User: A threonine sits where a glycine-bearing loop turns into a helix in an FMN-binding domain-containing protein from Cetobacterium. How does this minibinder meet it?

The target, possibly one domain of the protein: MKKILIFSFLISTLTFSSESIGVGKDDKYGYEIKLKLEKDSNGKIKNIEILEDNTKKSISRKALPKLIAEAKIKNSADIDSIAGATYTSDVFKKALKAALENTK

The starting binder: DEEEEEEEEEELEEEEGRVELFFNKLEDALEKGEAPRYIEYAFKFIKRVAKKYPELIELMREFLEDLYDYFEDEENKKILEKLLKVIEKYQ

Modelled complex:
Amino acid sequence: MKKILIFSFLISTLTFSSESIGVGKDDKYGYEIKLKLEKDSNGKIKNIEILEDNTKKSISRKALPKLIAEAKIKNSADIDSIAGATYTSDVFKKALKAALENTK
Amino acid sequence: DEEEEEEEEEELEEEEGRVELFFNKLEDALEKGEAPRYIEYAFKFIKRVAKKYPELIELMREFLEDLYDYFEDEENKKILEKLLKVIEKYQ
């Protein structure tokens, strides 16, 4: 009987199958971020990967790691903006919110 | 026709957004070798923000220093040094 393997496989599948894509856009200046969100089996944010970032300048390169870190700590898109990176922060939060809404 | 009205009723966060847009455009101009055409606008922008929002002076200086470290070519560094010199007058 492989009931334990099936149960363990199901748990592992649930943990790794909780992925979603979110896109955030700024209407005025055309900034856009596309990200991939991974959640663990408890619904906690495990990883956030930036797939596309057309704000890709020095400011966004420094801001995005900080935004990702705060989102993981708070387990939420409702995070503080980074000083001087207002548009990057807004577009990131929109993308993360969309990704969170796409997970079940 | 000058936009020198000092009665802008913008909150600090909105001005931080304008600072981000300005530095992104400055970086793009530096990458394309077009910064000399942008320099006069950059002087005006930095002076206006530094006068109205002194709390953003250090933020702008940090961004200028980041760009100075990022670009290795002499032409871009000279332009960034001029902008840094402008901001020093407001500290």

Expert: That threonine is the target's T86. The binder's first helix lies across it and the nearby Y29, Y31 and K57, while its third helix meets I59, K62 and G84. All structures here, and all gains or losses in binding, are computed rather than measured.

User: Take E20T/L21E/D28W. Binder E20 hydrogen-bonds to the target's T86–T88 backbone and to T88, L21 rests against target Y29, Y31 and Y87, and D28 pairs with target K57.

Expert: Predicted binding is much weaker, with no reliable pose. Hydrogen bonds, packing and a salt bridge are all at stake, so no single mutation can be blamed.

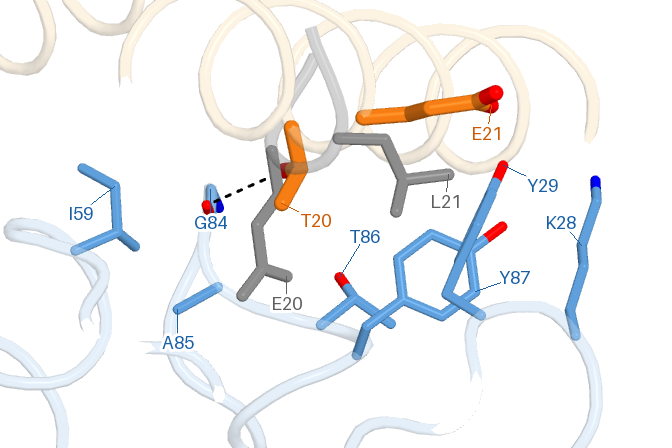
E20T and L21E by target Y29, T86 and Y87, with old side chains gray, new ones orange and the target blue. Throughout, dashed lines are the polar contacts of just the one model drawn; the text goes by what most predictions agree on, which may be fewer bonds.

User: What about E16H? The glutamate only grazes target A83, G84 and T86.

Expert: The modelled interface deteriorates sharply, and the binder has no clear placement. Such light contacts don't explain that, though the negative charge may matter near the start of the target helix.

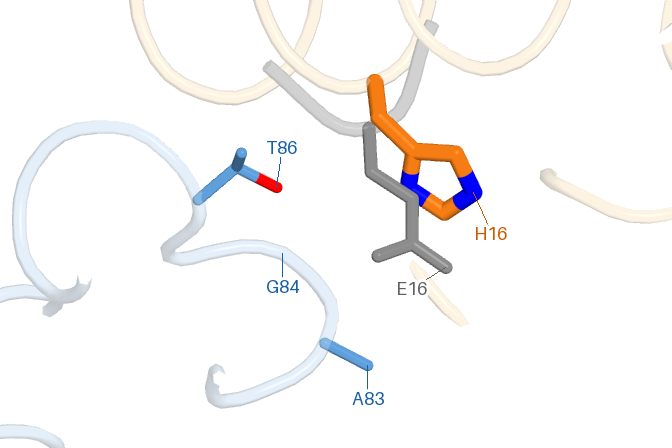
E16H beside target A83, G84 and T86.

User: And L21K, replacing the leucine against the target's three tyrosines?

Expert: The predicted effect is negative. Lysine keeps only Y29, probably because a flexible, charged chain fits poorly among the rings.

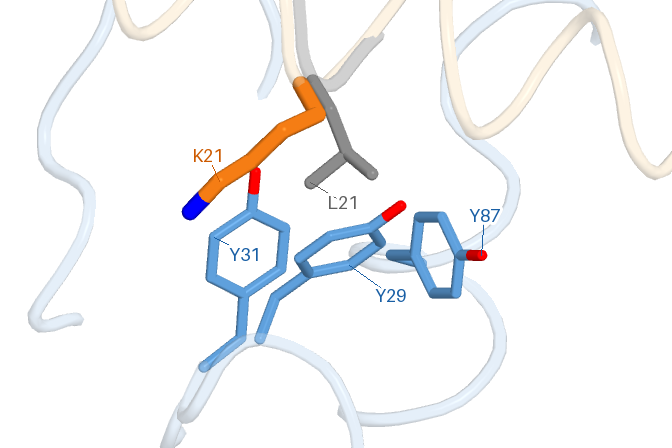
L21K with target Y29, Y31 and Y87.

User: How does L59E fare? This third-helix leucine lies against target G84.

Expert: It is predicted to be strongly deleterious, leaving no dependable pose. A carboxylate pressed against that loop might lose water without finding a partner.

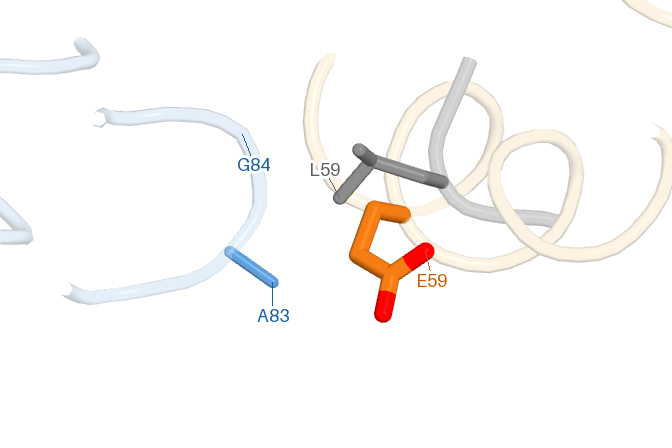
L59E near target A83 and G84.

User: Next is E20Y. Besides its hydrogen bonds, the glutamate contacts target I59, A85 and Y87.

Expert: This is expected to reduce affinity greatly, and no convincing complex forms. A carboxylate suits the exposed backbone NH groups at a helix's start, and tyrosine presumably cannot cap them.

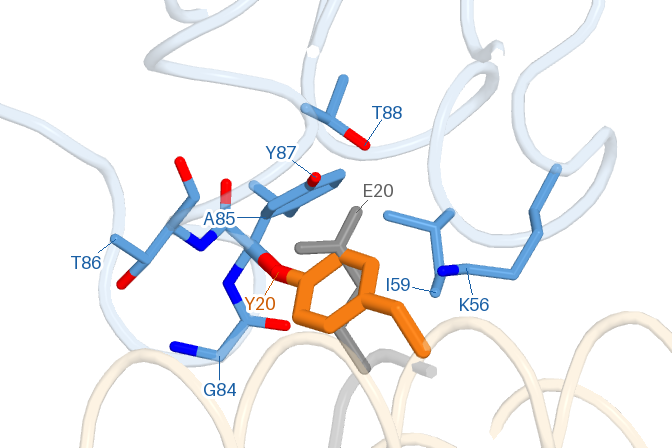
E20Y with target I59, A85 and T86–T88.

User: What of L21Y/N24G/E62S? Binder L21 meets the tyrosines, N24 hydrogen-bonds to target Y31 and touches K57, and E62 has no lasting contact.

Expert: Predicted binding is far weaker, and the pose is uncertain. Tyrosine could crowd the site, or glycine could cost a hydrogen bond and loosen the helix.

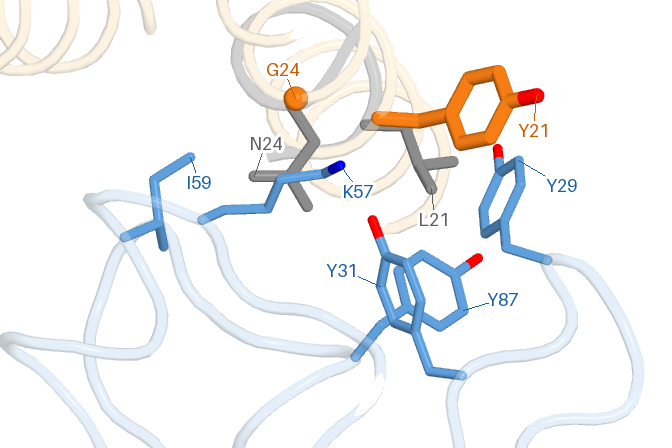
L21Y and N24G near target Y29, Y31, K57 and Y87.

User: And L21H, at that same contact with target Y29, Y31 and Y87?

Expert: The modelled interface improves, making this the best design so far. Histidine gives up Y87 but packs against Y29 and Y31 and hydrogen-bonds to Y31. A compact polar ring seems to suit tyrosines, which offer both flat faces and hydroxyls.

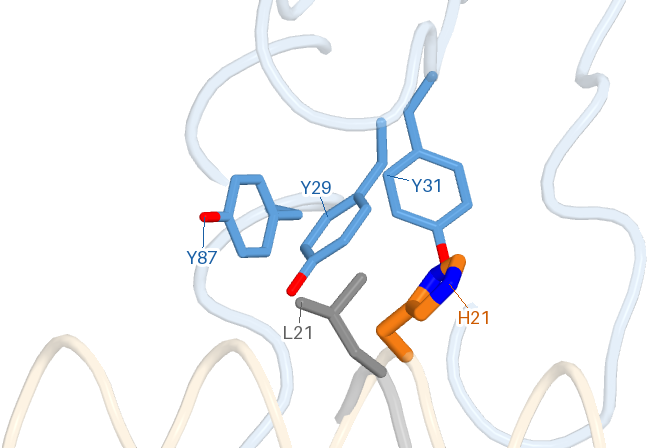
L21H among target Y29, Y31 and Y87.

User: With H21 kept, consider E13R/R18E/F63I. Binder E13 makes no stable contact, R18 sits near the like-charged target K28, and F63 covers target I59 and G84.

Expert: The predicted effect is positive, and all three carry forward. E18 forms a salt bridge with K28 and both touches and hydrogen-bonds to Y29. R13 brushes T86, I63 keeps I59, and binder Y70 gains a hydrogen bond to target R61. Turning repulsion into attraction may help, but it isn't isolated.

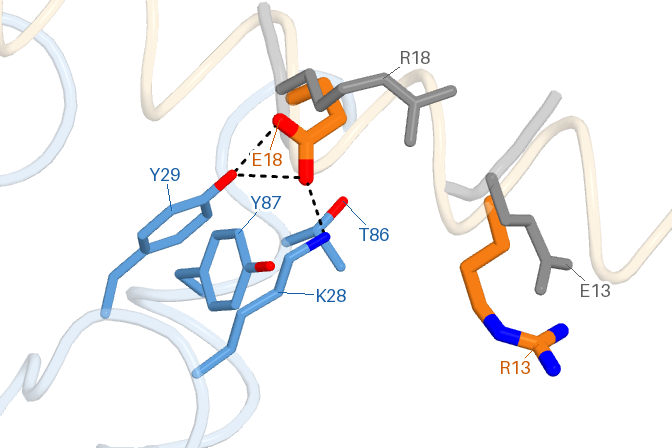
R18E and E13R with target K28, Y29, T86 and Y87.

User: What does E20T do alone, where glutamate binds the target's T86–T88 backbone?

Expert: It is predicted to be highly deleterious, with no trustworthy pose. Threonine is polar, but likely lacks the reach and charge to cap the helix.

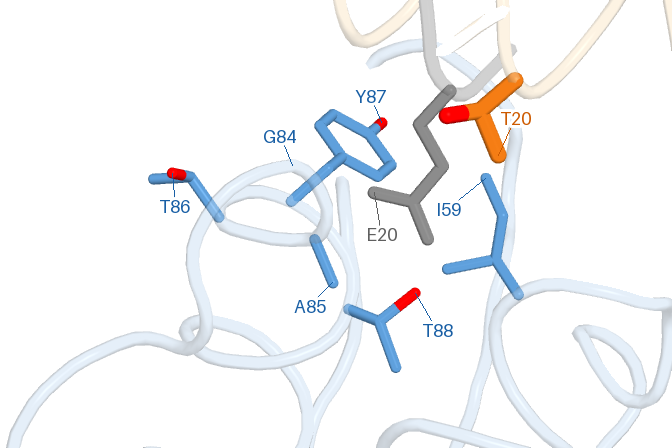
E20T by target I59 and G84–T88.

User: Now E18Y/D66S/Y70G. Binder E18 engages target K28 and Y29, D66 pairs with K62, and Y70 packs and hydrogen-bonds with R61.

Expert: The modelled interface deteriorates greatly. Y18 only skims Y29 and Y87, S66 skims S58 and K62, and G70 loses contact. Removing two salt bridges while adding a helical glycine may be too much together.

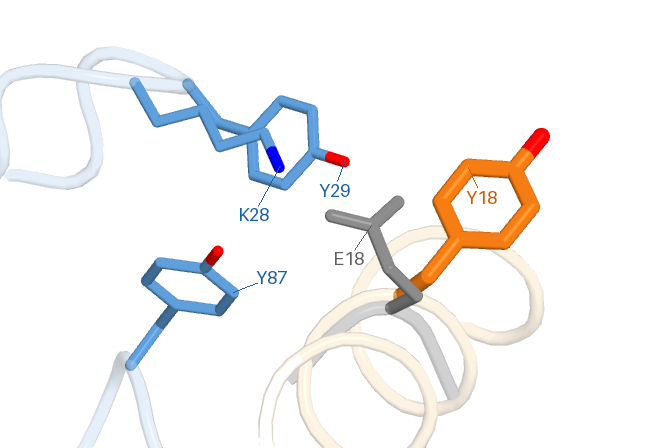
E18Y near target K28, Y29 and Y87.

User: And D69Q, at a position without steady target contact?

Expert: It is predicted to be neutral and is not kept. Glutamine also stays clear of the target, which probably explains this.

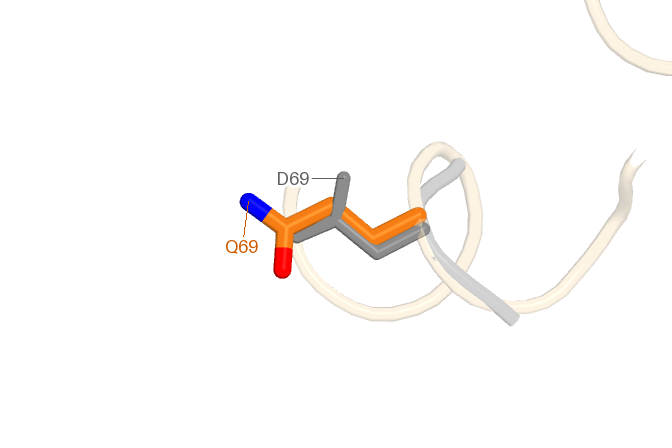
D69Q, with no target residue close enough to draw.

User: How about E16F/E20L/H21V? Binder E16 grazes target G84 and T86, E20 caps the helix, and H21 holds Y29 and Y31.

Expert: Predicted binding is much weaker, without a credible pose. None of these hydrophobic side chains can hydrogen-bond, and losing E20 might alone be enough.

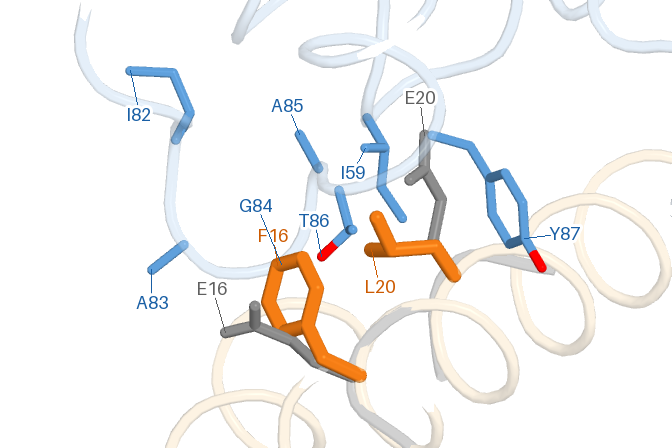
E20L and E16F, laid onto the earlier design's pose, by target I59 and I82–Y87.

User: Then N24L/D28G/E31L? Binder N24 hydrogen-bonds to target Y31 and T55, and all three contact K57, the acids through salt bridges.

Expert: The predicted effect is strongly negative, with no settled placement. K57 loses both acidic partners, a plausible cause, although the asparagine's loss or the glycine could contribute.

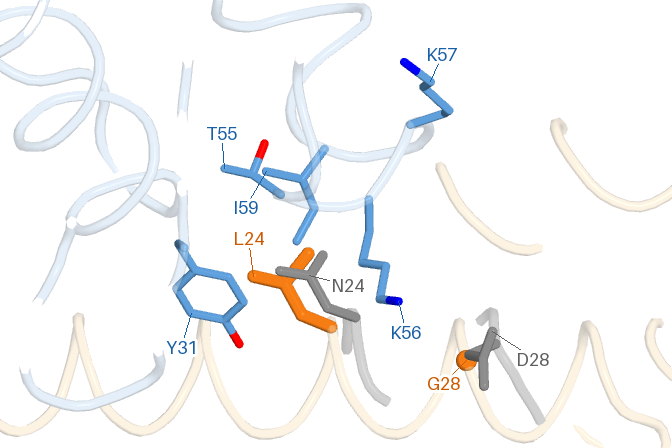
N24L and D28G around target Y31, T55 and K57.

User: What about R13K/E16V/I63M? Binder R13 and E16 lightly touch target T86, E16 also G84, and I63 rests on I59.

Expert: These are expected to reduce affinity substantially. K13 and V16 keep the light contacts, M63 adds G84, and binder Y70 stops packing against R61. That hardly explains the drop, but position 16 has again lost its acid.

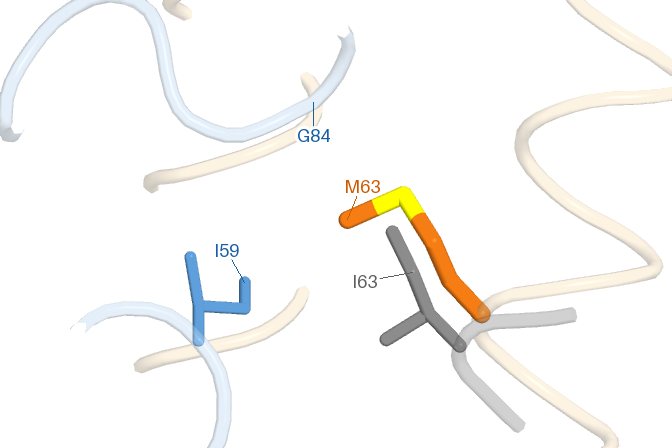
I63M with target I59 and G84.

User: And R13Q/F23M/E31P? Binder R13 brushes target T86, F23 brushes I59, and E31 pairs with K57.

Expert: The modelled interface deteriorates markedly. M23 packs against I59, and binder L56 and I63 gain A83 and S58, but Q13, P31 and Y70 lose their contacts. Proline may distort the helix as well as removing a salt bridge.

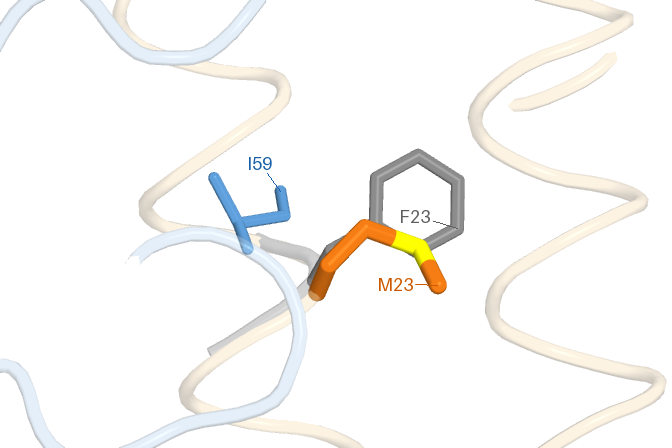
F23M beside target I59.

User: Consider E18R/L59I/Y70S. Binder E18 holds target K28 and Y29, L59 lies against A83 and G84, and Y70 engages R61.

Expert: Predicted binding is essentially unchanged, so none is kept. R18 faces K28's like charge, binder I59 scarcely reaches the loop, and S70 loses R61. The contacts don't explain this tolerance, which suggests E18 and Y70 are dispensable.

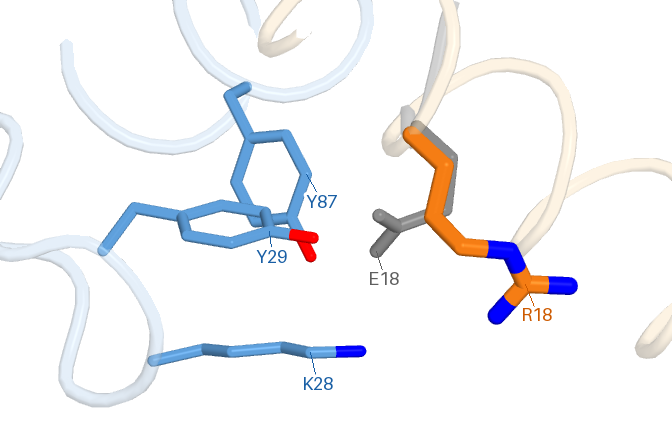
E18R with target K28, Y29 and Y87.

User: What of E8Q/E16D/L59T? Binder E8 has no regular contact, E16 grazes target G84 and T86, and L59 meets A83 and G84.

Expert: The variant is predicted to be beneficial and becomes the best design so far. D16 packs against G84 and hydrogen-bonds to the G84 and T86 backbone and to T86's side chain. Q8 stays clear, and T59 skims the loop. Binder R13 now packs against T86 and pairs with target D90, while D66 packs against K62 and Y70 loses its hydrogen bond. The shorter acid probably fits the loop better, though it shares the credit.

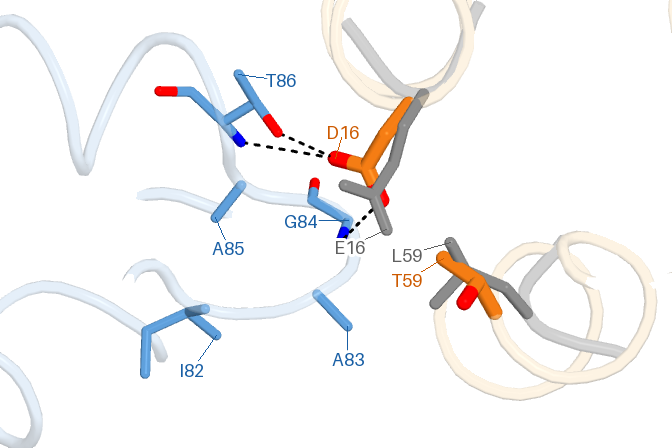
E16D and L59T along target I82–T86.

User: From there, G17E/E18W/E31T? Binder G17 just touches target T86 and Y87, E18 holds K28 and Y29, and E31 pairs with K57.

Expert: Predicted binding is far weaker. E17 and T31 make no steady contact, and W18 merely brushes Y87. Binder E20 gains packing with Y31 and T88, but R13's packing and D16's hydrogen bonds with T86 disappear. Replacing glycine may push the helix out of position.

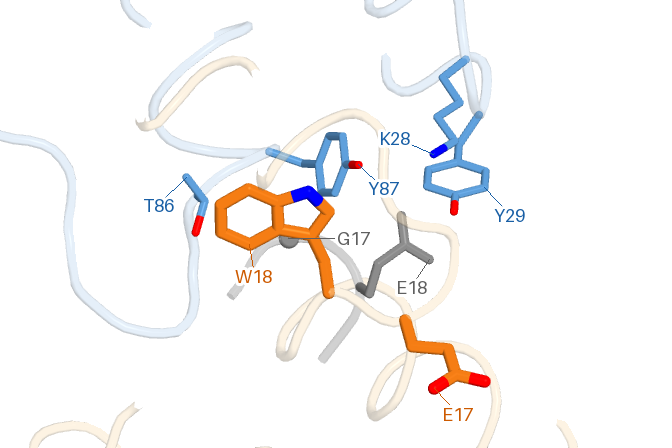
E18W and G17E near target K28, Y29, T86 and Y87.

User: And D16V/E27L/I63M? Binder D16 binds target G84 and T86, E27 hydrogen-bonds to S58 and pairs with R61, and I63 contacts I59.

Expert: The predicted effect is severely negative, and no reliable pose remains. Two well-connected carboxylates become hydrophobic, and either loss could be responsible.

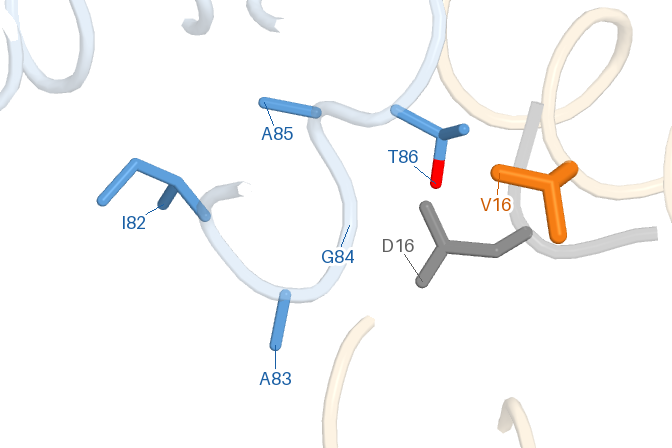
D16V beside target I82–T86.

User: Which design comes out best overall?

Expert: The one carrying E8Q/E13R/E16D/R18E/L21H/L59T/F63I. Its predicted binding is much stronger than the starting binder's, and its interface is modelled with confidence.

Its sequence: DEEEEEEQEEELREEDGEVEHFFNKLEDALEKGEAPRYIEYAFKFIKRVAKKYPELIETMREILEDLYDYFEDEENKKILEKLLKVIEKYQ

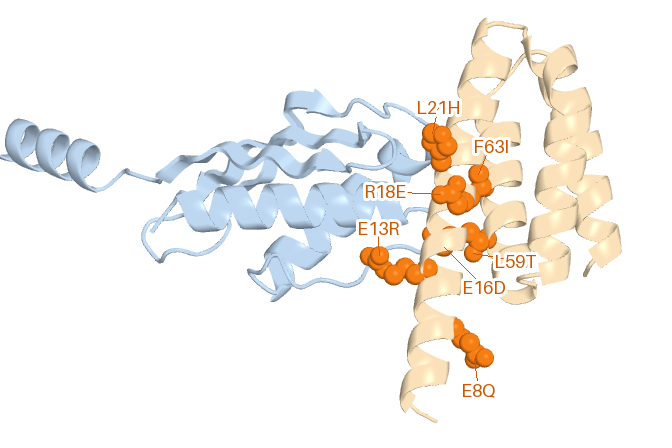
The final complex, with the target pale blue, the binder pale orange and the changed side chains as orange spheres.

User: So what does this target want from a binder?

Expert: Above all, the predictions favor two binder carboxylates around target G84–T88: glutamate at 20 to cap the helix, and an acid at 16, aspartate in the best design. Histidine at 21 suits target Y29 and Y31.

With less certainty, since these changed only in groups, they favor keeping binder G17 small, N24 for target Y31, and the acids E27, D28, E31 and D66 facing target K57, R61 and K62. Binder R13 reaches target D90, and I63 gives target I59 a hydrophobic partner. Binder E18 and Y70 appear more negotiable.

The predictions disfavor replacing E20, removing the acid at 16, lysine at 21 and glutamate at 59. Variants that swap polar contacts for hydrophobic ones, or add glycine or proline to the contacting helices, also fare poorly.